The target is carbonic anhydrase from Pseudomonadota.

Target sequence: MQEIKKLIDGYQRFHRKYFEEQPDVYESLFEQGQSPKFLVISCCDSRVHPAQVMDTVPGDIFVIRNVANLVPINEPDDKLHGTSAAMEFAVKHLEVKHIIVFGHSQCGGIKSLMEGDHLDHKYVFIDPWMEIARSARNKILLEHGDKEFSEQCALCEKASIETSLYNLMTFPWIKDRYDEGKLFIHGWYFDIDTGSLLGKQGEKFIPVKDLAISSK

Starting minibinder sequence: QRKRNFYELFTELEKIGFTRGDYYFFLDYLMMGGKESQLRDFVKNNFNFSEEMYQLLLELYRFFR

Backbone model:
Amino acid sequence: MQEIKKLIDGYQRFHRKYFEEQPDVYESLFEQGQSPKFLVISCCDSRVHPAQVMDTVPGDIFVIRNVANLVPINEPDDKLHGTSAAMEFAVKHLEVKHIIVFGHSQCGGIKSLMEGDHLDHKYVFIDPWMEIARSARNKILLEHGDKEFSEQCALCEKASIETSLYNLMTFPWIKDRYDEGKLFIHGWYFDIDTGSLLGKQGEKFIPVKDLAISSK
Amino acid sequence: QRKRNFYELFTELEKIGFTRGDYYFFLDYLMMGGKESQLRDFVKNNFNFSEEMYQLLLELYRFFR
Repeated sequence: MQEIKKLIDGYQRFHRKYFEEQPDVYESLFEQGQSPKFLVISCCDSRVHPAQVMDTVPGDIFVIRNVANLVPINEPDDKLHGTSAAMEFAVKHLEVKHIIVFGHSQCGGIKSLMEGDHLDHKYVFIDPWMEIARSARNKILLEHGDKEFSEQCALCEKASIETSLYNLMTFPWIKDRYDEGKLFIHGWYFDIDTGSLLGKQGEKFIPVKDLAISSK
Repeated sequence: QRKRNFYELFTELEKIGFTRGDYYFFLDYLMMGGKESQLRDFVKNNFNFSEEMYQLLLELYRFFR
């Protein structure tokens, strides 16, 4: 009961802000529709909402959230693909200019992947979903097998962004726009411990303020 | 010259027995910095080798690189 009141109170503050104090935001969105320049693919983790981390207003970003901020390969097989459908809407319909794969530290999905042998029957949906990042796990175990488990998880969180960046290119309407210079693709990483926001440049993650504008 | 997209390449690979699991194994090679010059040996050591498999995986390698 009190938990629900907290959400209702938050909504009342939101309504006052955007429908009384700053009505232009939703007036424009209602009359013209949304026109975000960014698609952000982020984790469901309650600590890392992209609109909060990037301090955006309604309409600024189009957001996908899934376990571990993963991008599956393109599978146009007439089955149900929620992440892929949202990507198609953002790229083909909204014509976003940027895709950000937005990873983060202390990711529960990556931790589950790195733990590996949980008797294989622990999660019916999460375990097969996390196979998308298996190559990241394999890389970290090969190259950093001597590191502490928590460090391996942190390395894998960053490596999994690279697997998702590869998989973005399996969608022709992304690959074509990327090759033509019409769509830019980024890997970002939020460290919950420090509040630092890093971006991928080559094989390194550096503070986003230091990124080159045209990173590939 | 139009190059094949990923789905077209993957469809051809599937016709000769390449699976989704094989894709993830190929992605391991990319993630570890595998070179084009070593790709033939990688294919020989990790898949049921044929020249067709190698040529399709070479095209896929160049697709990502």

All the structures and binding effects here are model predictions, and none is an experimental measurement.

## Mutant 1

L27K + L30V is predicted to be strongly unfavorable for binding. In the starting design, our current lead, both leucines sit on binder helix 2 and rest against the target's Tyr166, with Leu27 also meeting target Ser135 and Thr163. The mutant has no reliable bound structure, but burying a charge while shortening a neighbor plausibly spoils that packing.

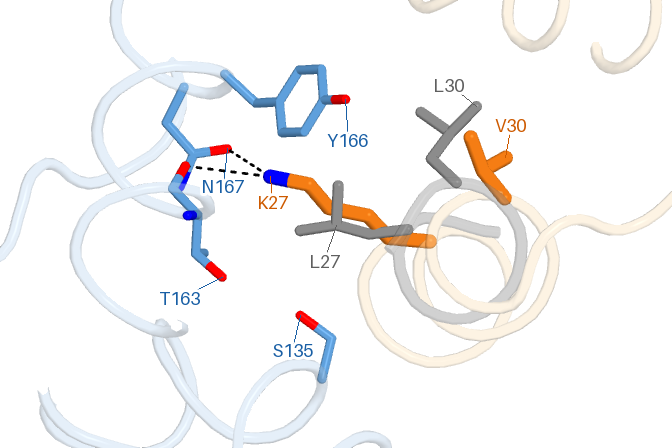
L27K + L30V near target Ser135, Thr163, Tyr166 and Asn167, with old side chains gray, new ones orange and target residues blue. Here and below, any dashes link polar atoms that lie close in one sampled model; the text goes by what most predictions agree on, which may be fewer bonds.

## Mutant 2

The predicted affinity of Y23M + D28L + M31D comes out far behind the current lead. Along binder helix 2, Tyr23 hydrogen-bonds to target Asn167, Asp28 bonds to target Ser135 and Asn138, and Met31 nestles among target Ala136, Lys139, Ala159, Glu162, Thr163 and Tyr166. The model cannot place the mutant with confidence. An aspartate beside the target's Glu162 looks costly, though we cannot separate the three mutations.

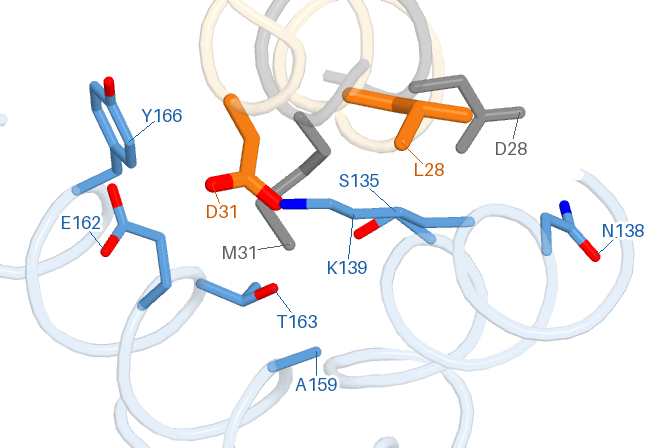
M31D and D28L, with target residues including Ser135, Asn138 and Glu162.

## Mutant 3

Per the model, N5I + F6L + Y23H probably lowers affinity sharply. In the current lead, the binder's loop residue Asn5 touches target Pro172, Phe6 on helix 1 touches target Thr170, and Tyr23 leans on target Ile73. No dependable pose emerges afterward, perhaps because the smaller replacements cannot fill the space of the two original rings.

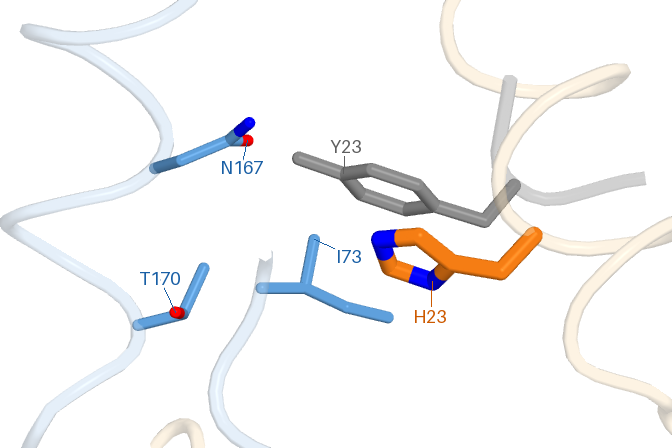
Y23H beside target Ile73, Asn167 and Thr170.

## Mutant 4

Benchmarked against the current lead, R20K + M31T ranks lower for predicted binding. Binder Arg20, on helix 2, forms a salt bridge with target Glu75, and lysine keeps the charge. Threonine, however, is short and branched, and probably cannot reach between the target's helices as methionine does. That remains an inference, since the new contacts are uncertain.

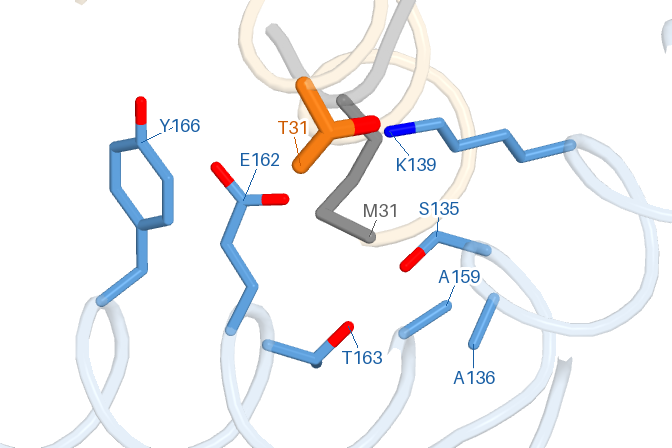
M31T among target residues including Ala136, Lys139, Ala159 and Tyr166.

## Mutant 5

Against the target, F6L + Y24R + F25L is expected to perform worse than the current lead. Binder Tyr24 lies against target Ile132 and makes a backbone hydrogen bond with target Ser135, while binder Phe25 only grazes target Arg134. Three aromatic rings disappear together, and without a trustworthy pose we cannot say which loss matters.

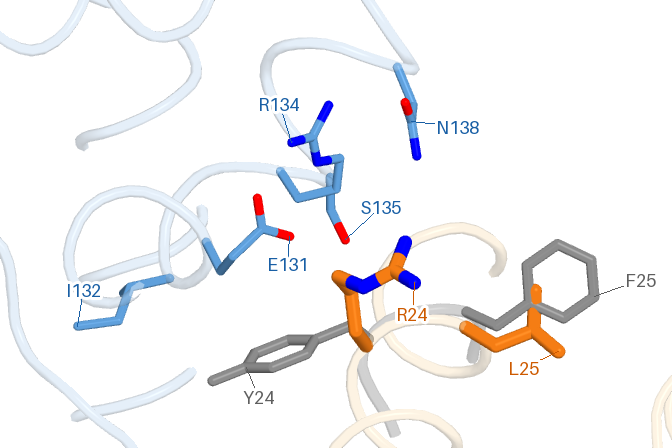
Y24R and F25L, with target residues including Ile132, Arg134 and Ser135.

## Mutant 6

F6W is predicted to be favorable for binding. Where phenylalanine meets only the target's Thr170, tryptophan also reaches Ile73 and Asn74 in a target loop. Binder Tyr23 loses its bond to target Asn167, and binder Leu27 loses touch with target Thr163, but the larger ring's coverage apparently outweighs both. We carry F6W forward.

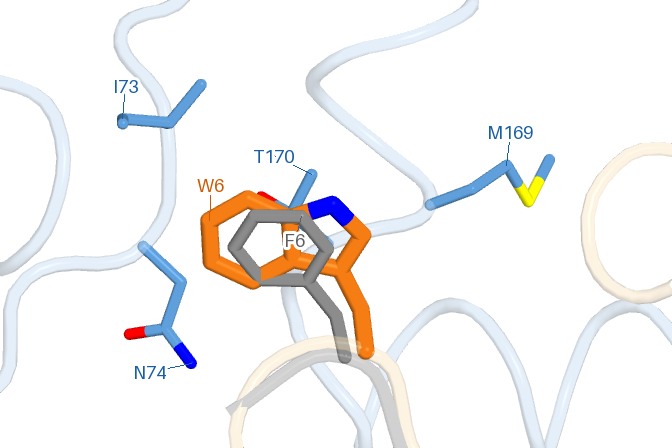
F6W beside target Ile73, Asn74, Met169 and Thr170.

## Mutant 7

The computed affinity of Y7D + E14R comes out ahead of the current lead. On binder helix 1, position 7 trades packing against target Pro76 for a hydrogen bond to target Asn74. Position 14 makes no lasting contact before or after.

Elsewhere on the binder, Trp6 gains a hydrogen bond to the target's Asn74 backbone, Tyr23 recovers its bond to target Asn167, and Tyr24 reaches target Glu131. This polar network may explain the gain, although an indirect contribution from E14R is possible. Both mutations stay.

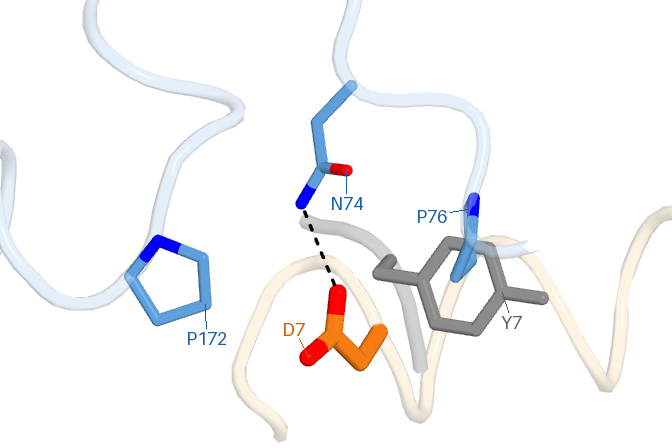
Y7D near target Asn74, Pro76 and Pro172.

## Mutant 8

According to the model, R20D + M31G probably weakens binding greatly, and no convincing complex results. Aspartate puts a like charge where the binder faced target Glu75. Glycine removes the whole side chain that fitted between the target's helices, and it may also loosen binder helix 2.

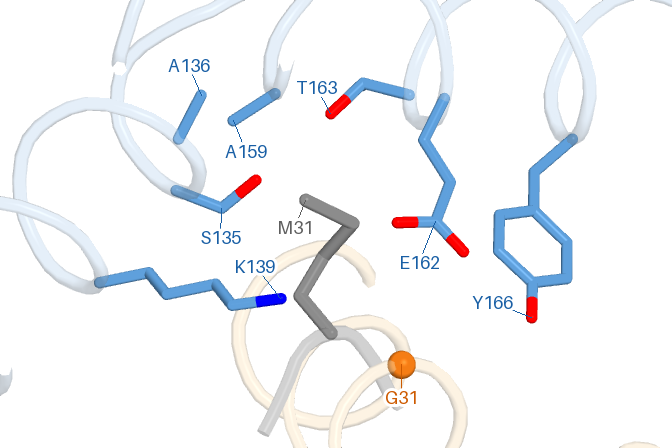
M31G among target residues including Lys139, Ala159, Glu162 and Tyr166.

## Mutant 9

W6L ranks far below the current lead for predicted binding. Leucine keeps target Thr170 and picks up target Pro172, but it gives up the packing on the target's Ile73 and Asn74, along with the backbone hydrogen bond. Binder Phe10 and Tyr23 gain contact with target Thr170 without making up the difference. Since this mutation stands alone, we can infer that the site rewards tryptophan's reach and its ring NH.

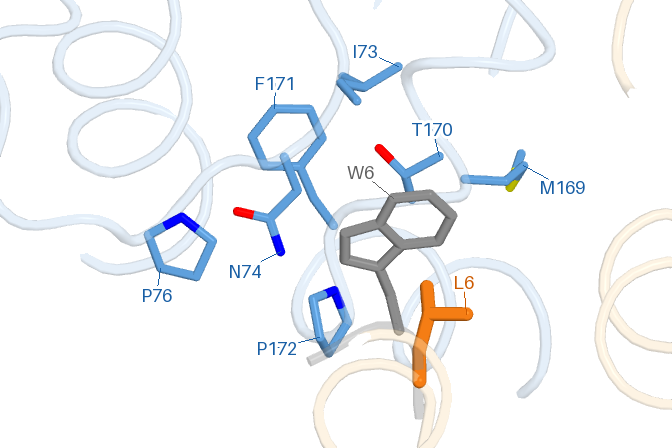
W6L, with target residues including Ile73, Asn74, Thr170 and Pro172.

## Mutant 10

Y24L + F64L + R65M performs worse than the current lead in the binding predictions. Binder Leu24 keeps target Arg134 but loses target Glu131 and Ile132. On binder helix 4, Phe64 covers target Tyr166, Met169 and Thr170, which leucine merely brushes. The binder's terminal Met65 adds a contact with target Tyr166, seemingly too little to replace two broad rings.

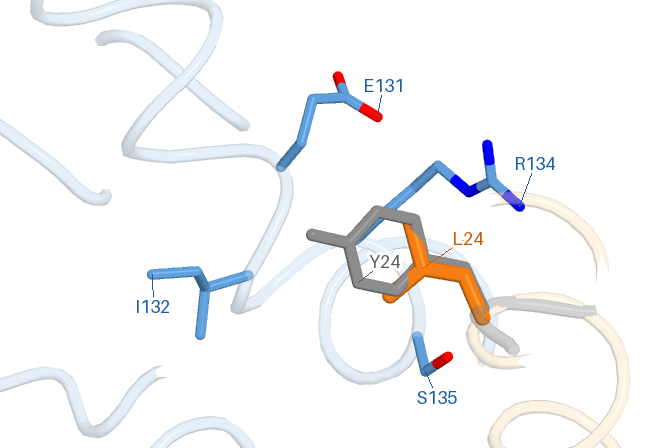
Y24L beside target Glu131, Ile132, Arg134 and Ser135.

## Mutant 11

D7I + Y23W + F63T is modelled as highly unfavorable for binding. Binder Ile7 touches target Pro76 and Pro172 but loses the bond to target Asn74. Binder Thr63 retains a backbone hydrogen bond with target Lys175, yet sheds the ring's packing on that residue and on target Met169. Binder Trp23 keeps the tyrosine's partners and adds target Thr170, so the visible losses lie mainly elsewhere, though its bulk could still hurt.

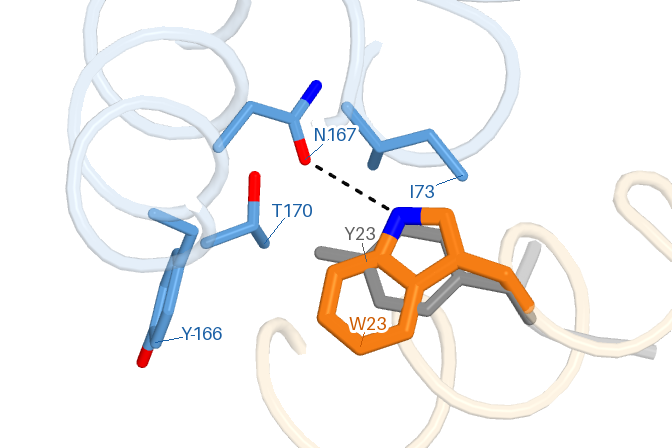
Y23W beside target Ile73, Tyr166, Asn167 and Thr170.

## Mutant 12

The predicted affinity of R20N + Y23L falls far behind the current lead. Binder Asn20 replaces the salt bridge to target Glu75 with a hydrogen bond. Binder Leu23 still meets target Ile73 but has no hydroxyl to offer target Asn167, and neighboring Tyr24 shifts from the target's Glu131 and Arg134 toward its Ile73. This suggests that Tyr23 helps hold binder helix 2 in position.

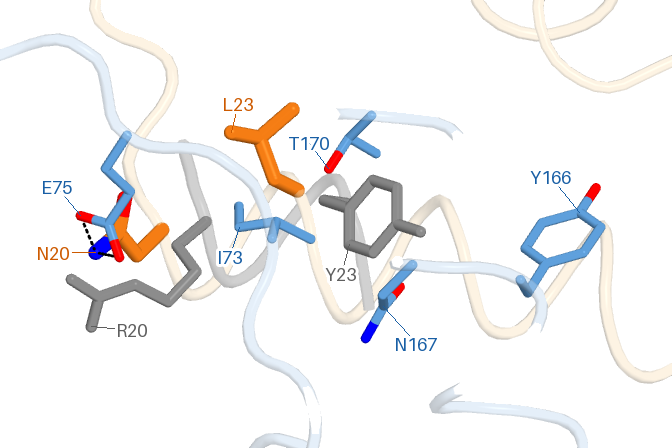
Y23L and R20N, with target residues including Ile73, Glu75 and Asn167.

## Mutant 13

Per the model, Y23Q + D28Y + F64V probably cuts affinity severely. The binder loses the rings facing target Ile73 and Tyr166, and it gains a bulky one where aspartate bonded to target Ser135 and Asn138. The resulting pose is too uncertain for contacts to explain the drop.

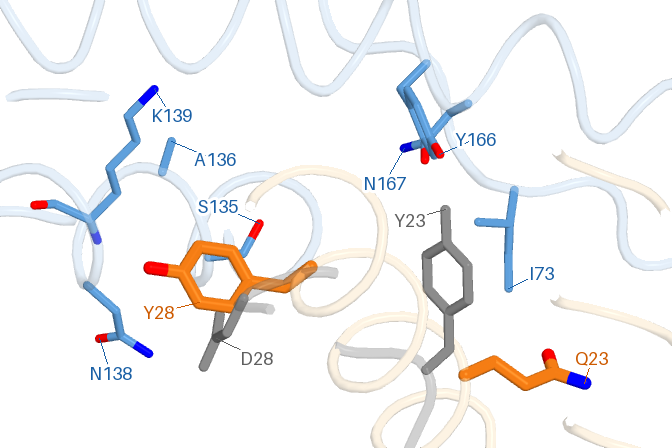
D28Y and Y23Q, with target residues including Ile73, Ser135, Asn138 and Asn167.

## Mutant 14

Set beside the current lead, G21L + L27Y + D28E ranks much lower for computed binding. Binder position 21 exchanges its backbone hydrogen bond with target Arg134 for packing on target Glu131. Binder Tyr27 keeps the leucine's partners, and Glu28 still bonds to target Asn138, but binder positions 24 and 28 both lose their bonds to target Ser135. All three replacements are larger, so they may push helix 2 off its close fit.

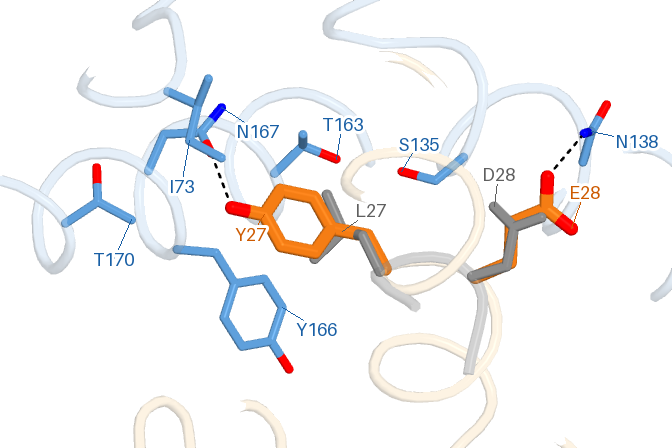
L27Y and D28E, with target residues including Ser135, Asn138, Thr163 and Tyr166.

## Mutant 15

Against the target, Y23N + R65V is predicted to do far worse than the current lead. Binder position 65 has no stable contact in either form, which points toward position 23. Asparagine there still touches target Ile73 but seems too short to bond with target Asn167. Binder Tyr24 again drifts toward target Ile73, and the backbone bonds with target Ser135 disappear.

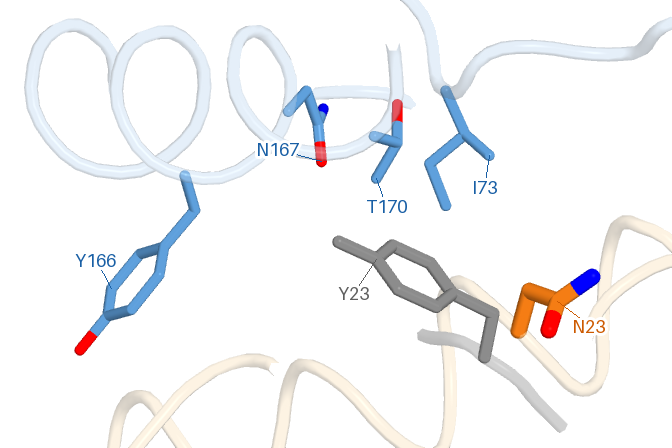
Y23N beside target Ile73, Tyr166, Asn167 and Thr170.

## Mutant 16

F25D + D28L + F63Y is computed to be favorable for binding. Binder Asp25 makes no persistent contact, giving up only a glancing touch on target Arg134. Binder Leu28 forgoes the aspartate's hydrogen bonds and lies against target Asn138 and Lys139, whose long carbon chain may suit it. Binder Tyr63 keeps the ring packing and swaps a backbone bond with target Lys175 for a hydrogen bond to the target's Met169 backbone.

We carry all three forward without crediting any one. Notice that D28L also appears in mutant 2, so a poor combination need not condemn each of its members.

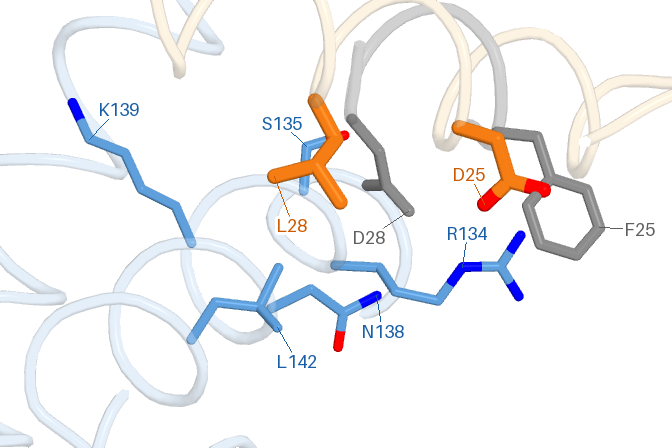
D28L and F25D, with target residues including Arg134, Asn138 and Lys139.

## Mutant 17

The predicted affinity of R20L comes out about even with the current lead. The salt bridge to target Glu75 gives way to packing on target Ile73. Either the bridge contributes little or the nonpolar contact compensates for it. The current lead keeps Arg20.

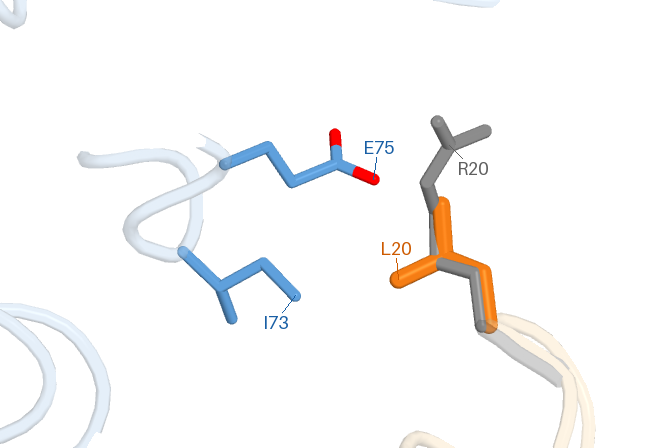
R20L beside target Ile73 and Glu75.

## What the predictions favor

The best design overall is mutant 16, which carries F6W + Y7D + E14R + F25D + D28L + F63Y. Its predicted binding is far better than the starting design's, and its interface is modelled with confidence.

Final sequence: QRKRNWDELFTELRKIGFTRGDYYDFLLYLMMGGKESQLRDFVKNNFNFSEEMYQLLLELYRYFR

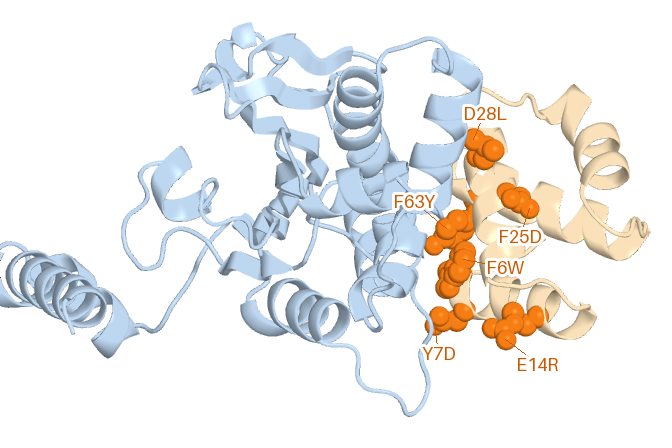
The whole final complex, with the target pale blue, the binder pale orange and side chains that differ from the start as orange spheres.

So what does this target want? At its loop around Ile73 and Asn74, the predictions favor a binder that combines packing with hydrogen bonds. Tryptophan at binder position 6 has the clearest support, with aspartate beside it at 7. Binder Tyr23 links that loop to target Asn167, and every mutant replacing it fares much worse, though always alongside other mutations.

Along the target's helices, the favored binder has a small Gly21, an aromatic Tyr24, leucines at 27, 28 and 30, and a long, nonpolar Met31. Near target Tyr166, Met169 and Lys175, it offers the rings of Tyr63 and Phe64. Binder position 20 accepts either arginine or leucine.

The predictions argue against shrinking the binder's aromatic anchors, putting charge at 27 or 31, shortening Met31, or crowding helix 2 where it approaches target Arg134 and Ser135. Apart from position 6, these cautions rest on combined mutations, so each is less certain on its own.